# Shaping a minibinder for a RelE/ParE family toxin

A histidine sits on a strand of the target, a type II toxin-antitoxin system RelE/ParE family toxin, amid a surface rich in arginines and glutamates. Its ring offers a binder both a flat face to lean on and nitrogens for hydrogen bonding. A 71-residue helical minibinder covers this patch, mainly with its first two helices.

Target sequence: MSPKRGDRVTVPPPDDEWDVRFGTSEAVRGWEELCRLALSNTRRCLEALRSEPRSRSNHERQHRLRGDLATHQHNGRNLEQWEYEVTSGGRVRYVINDDDRTIWIVYASPRHPKDTDR

Starting binder: NNLDEEEAEIFNELLMLIGRKARKEGLSEEERDKVYDKAEKQDTVAELIAFFFKAFPPTPEDIKSVIEILQ

Here is the predicted structure of the unmutated complex.
Amino acid sequence: MSPKRGDRVTVPPPDDEWDVRFGTSEAVRGWEELCRLALSNTRRCLEALRSEPRSRSNHERQHRLRGDLATHQHNGRNLEQWEYEVTSGGRVRYVINDDDRTIWIVYASPRHPKDTDR
Amino acid sequence: NNLDEEEAEIFNELLMLIGRKARKEGLSEEERDKVYDKAEKQDTVAELIAFFFKAFPPTPEDIKSVIEILQ
């Protein structure tokens, strides 16, 4: 982590939190759209990923994905994949790397594309 | 028997719908966990829908929500 002049001042995550990072350019763009459209809900998503990426008490918003979506390849590794419902149509998909306690956001969108994929 | 990408997306959306329904019906945290555990053990989208309507007798709103997820 190498901050640059002009960057916002931050601190490393505490030991009891996960480090949340963008894993794809698509995720960066979708996350920025979510911030514009639903900032409060998007902030809530980030807080959930930092503290409880495997929450067992948030069934209406957070689930491990199944089937072909149960894993996603990140940097040559197949990691377990989860989805968070930010809004009625907004979704964030993320993978969990226990080795370095990092959450990688691999997909984000304010609109669920389900109907157009059929 | 594995869910393809599209089936997995539908399955996950139905699980989220079930979770919201359980909370709206006032189930305790323990009761919601039990409902979720049974729901996620269903093998297909059709089985999950059948589980949902057996666990919570459907309202017109519930039926509309399921149809929207399937479309």
């Amino acid at each position: 982590m190498s901050p640059k002049r002009g960057d916002r001042v931050t601190v490393p995550p505490p030991d009891d939190e996960w480090d949340v990072r963008f894993g794809t350019s698509e995720a960066v763009r979708g996350w920025e759209e979510l911030c514009r459209l639903a900032l409060s809900n998007t902030r809530r998503c980030l807080e959930a990923l930092r503290s409880e990426p495997r929450s067992r008490s948030n069934h209406e918003r957070q689930h491990r994905l199944r089937g072909d979506l149960a894993t996603h390849q990140h940097n040559g590794r197949n990691l377990e994949q989860w989805e968070y419902e930010v809004t009625s149509g907004g979704r964030v998909r993320y993978v969990i790397n226990d080795d370095d306690r990092t959450i990688w956001i691999v997909y984000a969108s304010p609109r669920h594309p389900k109907d157009t994929d059929r | 028997n594995n869910l393809d990408e599209e089936e997995a997306e539908i399955f996950n959306e139905l699980l989220m719908l079930i979770g919201r329904k359980a909370r709206k019906e006032g189930l305790s945290e323990e009761e919601r966990d039990k409902v979720y555990d049974k729901a996620e053990k269903q093998d297909t989208v059709a089985e999950l829908i059948a589980f949902f309507f057996k666990a919570f007798p459907p309202t017109p709103e519930d039926i509309k929500s399921v149809i929207e997820i399937l479309q």

Every structure and outcome here is computed, and none comes from a binding experiment. Each step makes one or two swaps in the running best, and they carry forward only if the variant ranks better.

## L3T

Can threonine replace leucine in the binder's opening loop? The variant ranks far worse, and the prediction cannot place it reliably on the target. Binder L3 makes a backbone-to-backbone hydrogen bond with target D68. Threonine could in principle do the same, so that bond alone doesn't explain the loss.

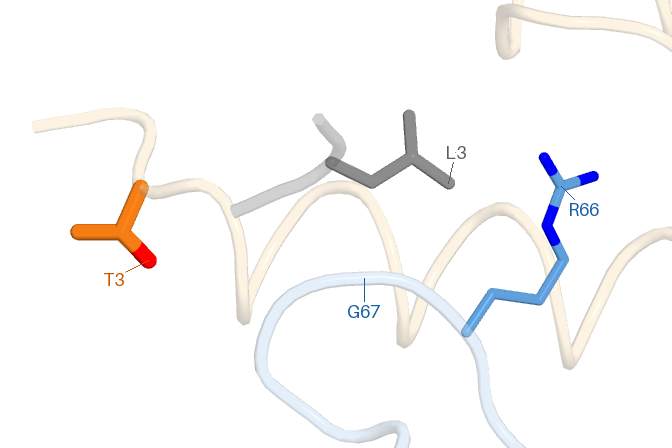
L3T laid onto the earlier design's pose, with the old side chain gray, the new one orange, and target R66 and G67 blue. Here and below, any dashes link polar atoms that lie close in one sampled model; the text goes by what most predictions agree on, which may be fewer bonds.

## T44S

What does removing a methyl group from a later loop do? The ranking is essentially unchanged, so T44 stays. Neither residue keeps a contact with the target. Binder Y36 and E40 pick up contacts with target R56, to no apparent benefit.

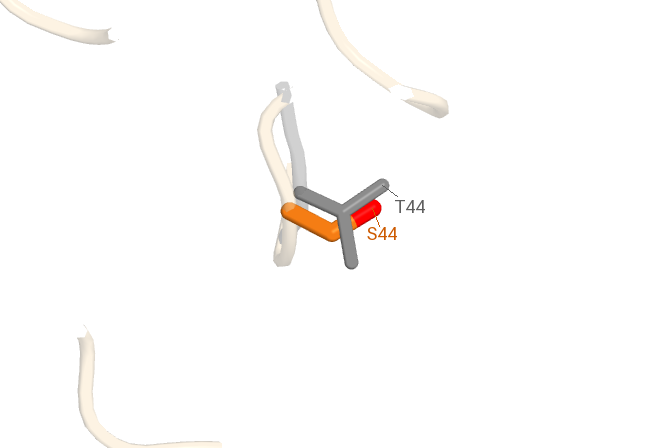
T44S, with no target residue near enough to draw.

## Y36H and Q71W

How does a smaller ring in helix 2 fare alongside a terminal tryptophan? The pair comes out ahead in the prediction and joins the running best.

Binder H36 still rests against target H59 and H63, but lacks the tyrosine's hydrogen bond to H63. Binder N12 now bonds to that histidine, and binder D33 gains a salt bridge with target R56. At the tail, W71 only grazes target K114, where glutamine had a backbone hydrogen bond. The smaller ring may let its neighbours settle, but neither swap can be credited alone.

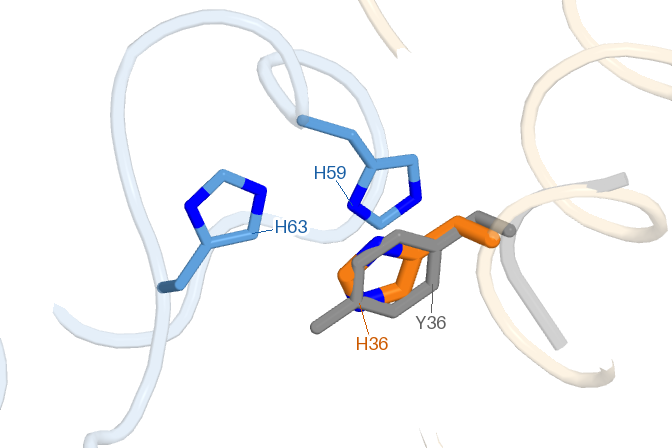
Y36H beside target H59 and H63.

## L15Y

Does an aromatic ring suit this spot in helix 1? Predicted affinity decreases. Tyrosine touches target H63 as leucine does, but binder H36 loses its contact there, and binder D33 and D37 lose their salt bridges to target R56. The larger side chain may nudge helix 2 out of place.

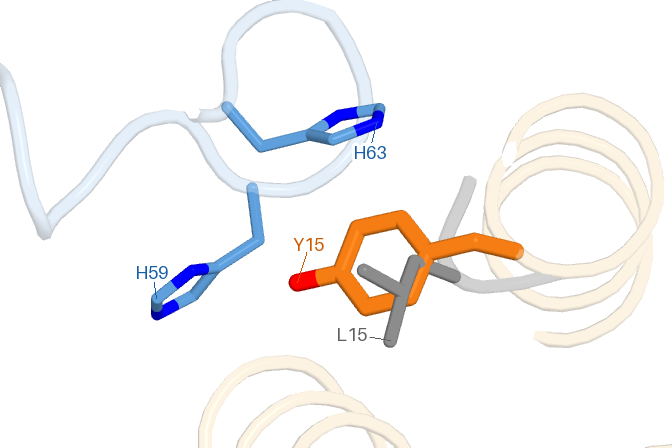
L15Y with target H59 and H63.

## D37S

Can a neutral serine stand in for this helix 2 aspartate? The swap is predicted to diminish binding. Binder D37 pairs with the positive charge of target R56, whereas serine finds no lasting partner, which probably accounts for the cost. The hydrogen bond from binder N2 to target D68 also disappears.

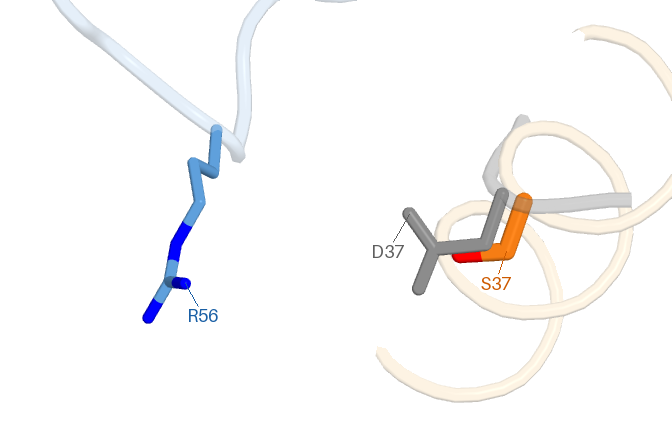
D37S next to target R56.

## E29F

What about a hydrophobic ring early in helix 2? It ranks worse. Both side chains lie against target S57. Farther off, target H63 loses its hydrogen bond with binder N12 and gains a backbone one with binder M16, a trade that offers no clear explanation.

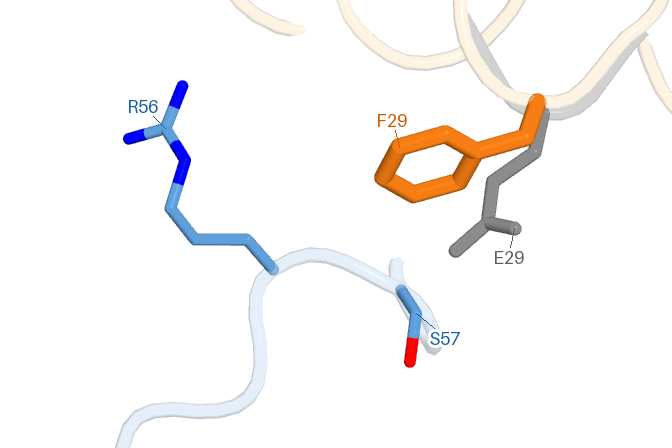
E29F near target R56 and S57.

## N1E

How does an acid at the very start of the binder do? It brings a predicted loss. Asparagine has no stable contact, and glutamate merely brushes target R66. The opposite charges form no salt bridge, and the contacts leave the decline unexplained.

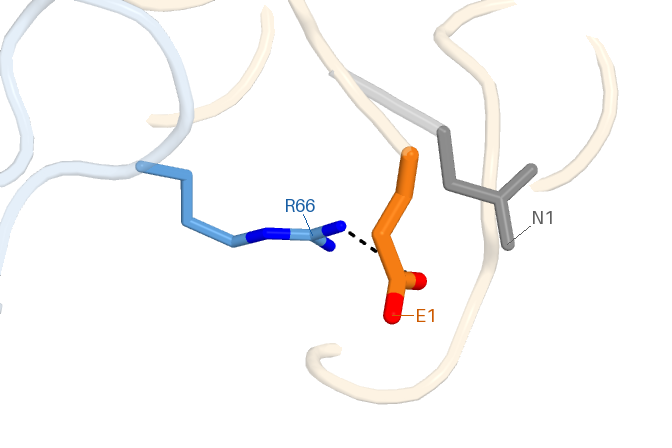
N1E and target R66.

## F11L and L70R

What follows from leucine in helix 1 and arginine in helix 4? Together they come out behind in the prediction. Binder F11 lies against target R66, which leucine scarcely reaches. Binder R70 loses the backbone hydrogen bond that L70 makes with target K114, perhaps through charge repulsion. In the opening loop, L3 gains contact with target G67 while N2 lets go of target D68. Either swap could be responsible.

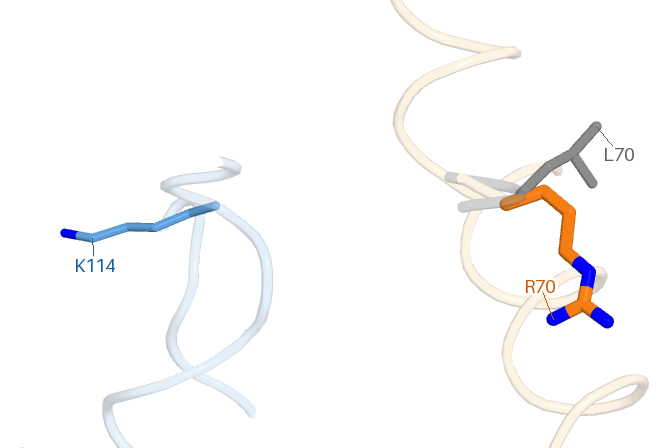
L70R beside target K114.

## N2K

Does lysine suit the opening loop? The variant ranks worse. Binder N2 nestles against target G67 and hydrogen bonds to D68. Lysine keeps neither contact despite its complementary charge, suggesting that a short polar side chain fits this spot better.

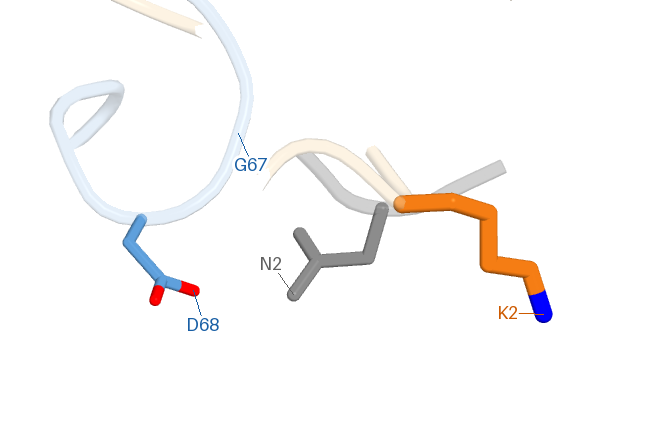
N2K with target G67 and D68.

## E9Y and N12T

What happens when neighbouring turns of helix 1 change together? The predicted loss is large, and no trustworthy bound arrangement emerges. In the running best, binder E9 forms a salt bridge with target R93, while binder N12 hydrogen bonds to target H63 and E83 and touches L65. Both swaps alter this polar core, and their effects cannot be separated here.

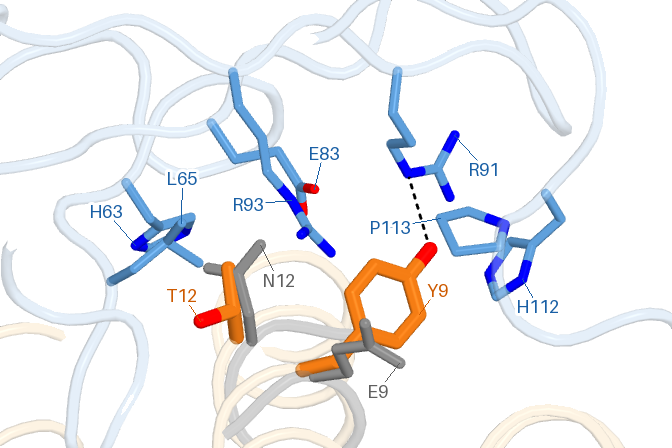
E9Y and N12T among target H63, L65, E83, R91, R93, H112 and P113.

## M16I

Can branched isoleucine replace flexible methionine in helix 1? Predicted affinity decreases. Both touch target E60, H63 and E85, and isoleucine even adds a backbone hydrogen bond to H63. The contacts don't account for the result, though methionine may mould to the surface more easily.

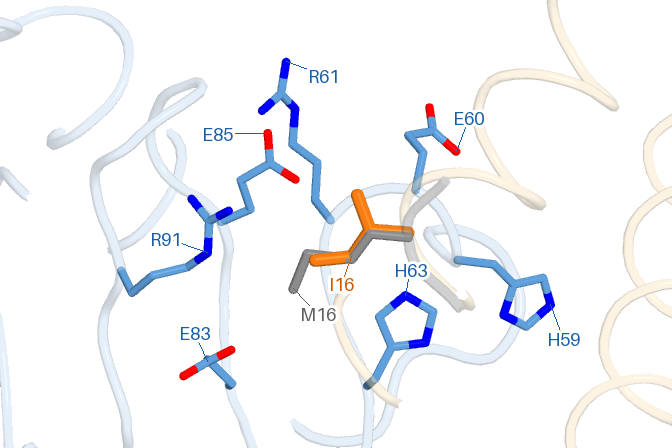
M16I facing target E60, H63, E85 and their neighbours.

## L3H and F11D

How do polar replacements fare at these hydrophobic positions in the opening loop and helix 1? They come out far behind in the prediction, which settles on no dependable complex. Binder L3 and F11 both press against target R66 in the running best. Aspartate might seem a natural partner for arginine, but nonpolar cover may matter more here. Position 3 has already proved sensitive, so F11D cannot be singled out.

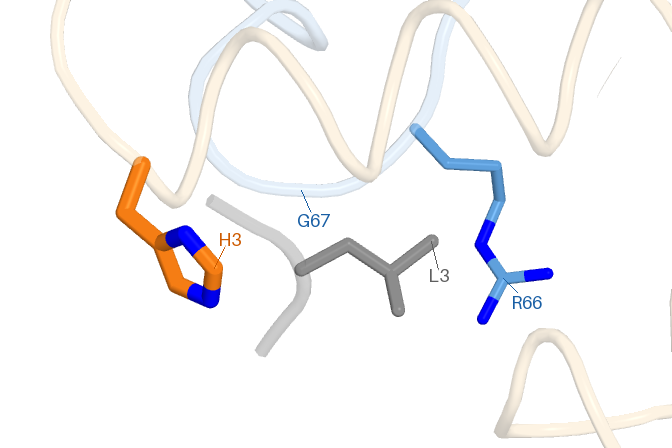
L3H laid onto the earlier design's pose, with target R66 and G67.

## N12S

What does shortening this helix 1 asparagine to serine do? Predicted affinity increases sharply, and S12 enters the running best.

Serine keeps the hydrogen bonds to target H63 and E83 and adds a backbone hydrogen bond with H63. Contact with target L65 goes, as does the bond between binder N2 and target D68. A plausible reading is that a small, unbranched hydroxyl side chain satisfies the same partners while letting the helix sit closer.

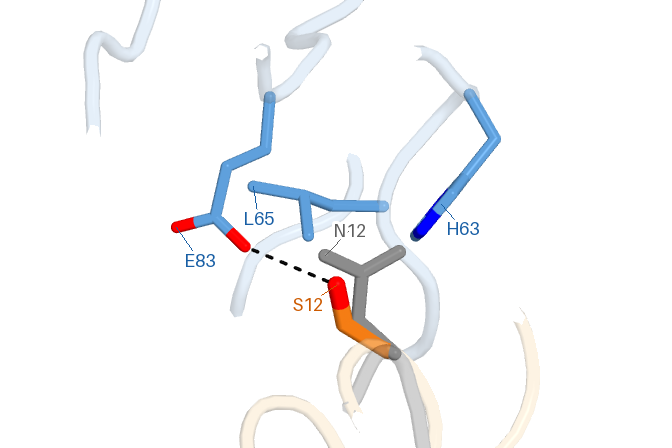
N12S with target H63, L65 and E83.

## F11Y

Does adding a hydroxyl to this helix 1 ring matter? The prediction stays about level, and F11 remains. Tyrosine keeps the contact with target R66 and adds a hydrogen bond to it. However, binder Q42 loses its backbone bond to that arginine and binder D33 no longer packs against target R56, so the changes may cancel.

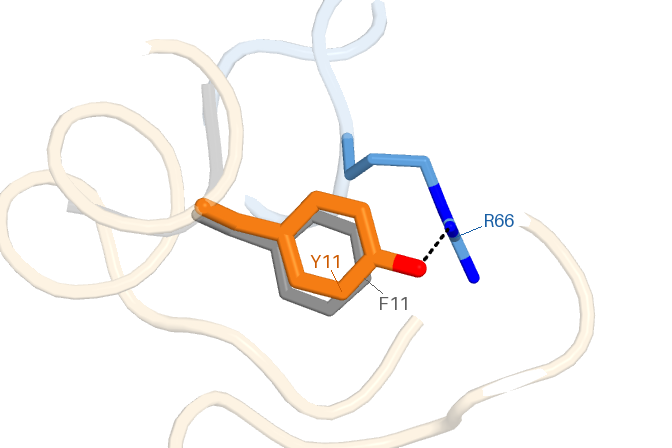
F11Y beside target R66.

## E40Y

What if an acid late in helix 2 becomes aromatic? The result is a large predicted gain, and Y40 is carried forward.

Binder E40 offers only a backbone hydrogen bond to target R66. Tyrosine preserves it, lies against target R64 and R66, and hydrogen bonds to the backbone of target L65. Aromatic rings pair well with arginine's long chain and flat tip, and that fit, anchored by the hydroxyl, probably explains the improvement.

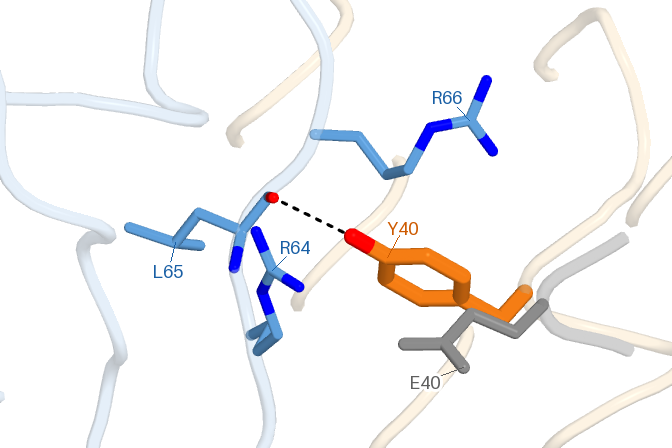
E40Y with target R64, L65 and R66.

## E9Y

How does this helix 1 tyrosine fare as a single swap? It ranks worse. Binder Y9 reaches target H112 and P113, hydrogen bonding to the histidine, but gives up the salt bridge to target R93. The charge pair seems to be worth more. The decline is milder than with N12T alongside, although the rest of the binder has also changed since then.

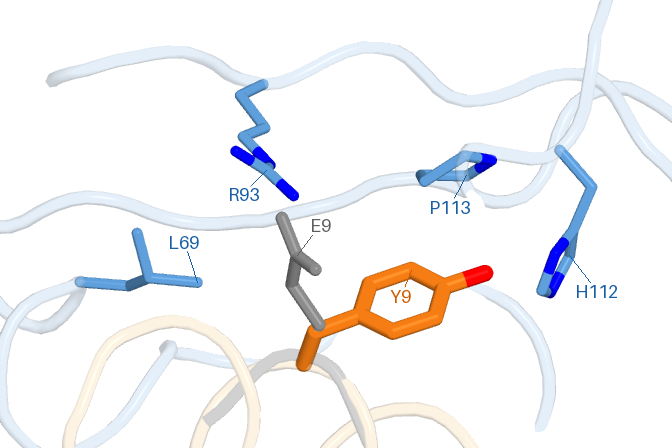
E9Y among target L69, R93, H112 and P113.

## M16R and D33I

What comes of adding a charge to helix 1 and removing one from helix 2? Predicted binding holds roughly steady, so neither swap is kept.

Binder R16 retains much of methionine's packing, forms a salt bridge with target E83 and hydrogen bonds to the backbone of target E60 and R61, but sits near the positive target R91. Binder I33 touches target R56 and H59 without aspartate's salt bridge or hydrogen bond. Binder S12 also loses its backbone bond with target H63, and binder R23 its packing against target E60. Gains and losses may offset each other.

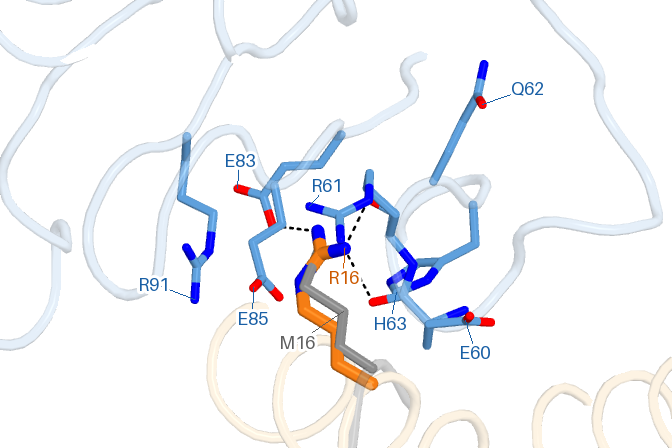
M16R surrounded by target E60, R61, H63, E83, E85 and R91.

## The design with N12S, Y36H, E40Y and Q71W

The overall best carries these four swaps. It ranks far better than the start, and its interface is predicted with confidence.

Final binder: NNLDEEEAEIFSELLMLIGRKARKEGLSEEERDKVHDKAYKQDTVAELIAFFFKAFPPTPEDIKSVIEILW

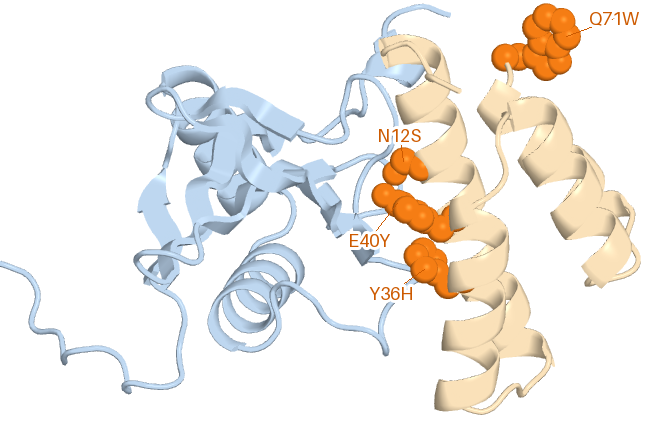
The final complex, with the target pale blue, the binder pale orange, and the side chains changed by N12S, Y36H, E40Y and Q71W as orange spheres.

## What this target wants

At the centre, the predictions favor a small hydrogen-bonding serine at binder position 12, facing target H63 and E83, with binder L15 and M16 packed around the histidine. Binder H36 fits there too, though its benefit is inseparable from W71. Around target R66, they favor nonpolar and aromatic surfaces: leucine at binder position 3, phenylalanine or tyrosine at 11, and especially tyrosine at 40.

Acids are preferred at binder positions 9 and 37, opposite target R93 and R56, and asparagine at 2, beside target D68. The predictions argue against breaking those pairings, making position 3 polar, or placing tyrosine at 15 or isoleucine at 16. An added hydrogen bond or a nearby opposite charge is not enough by itself to improve predicted binding.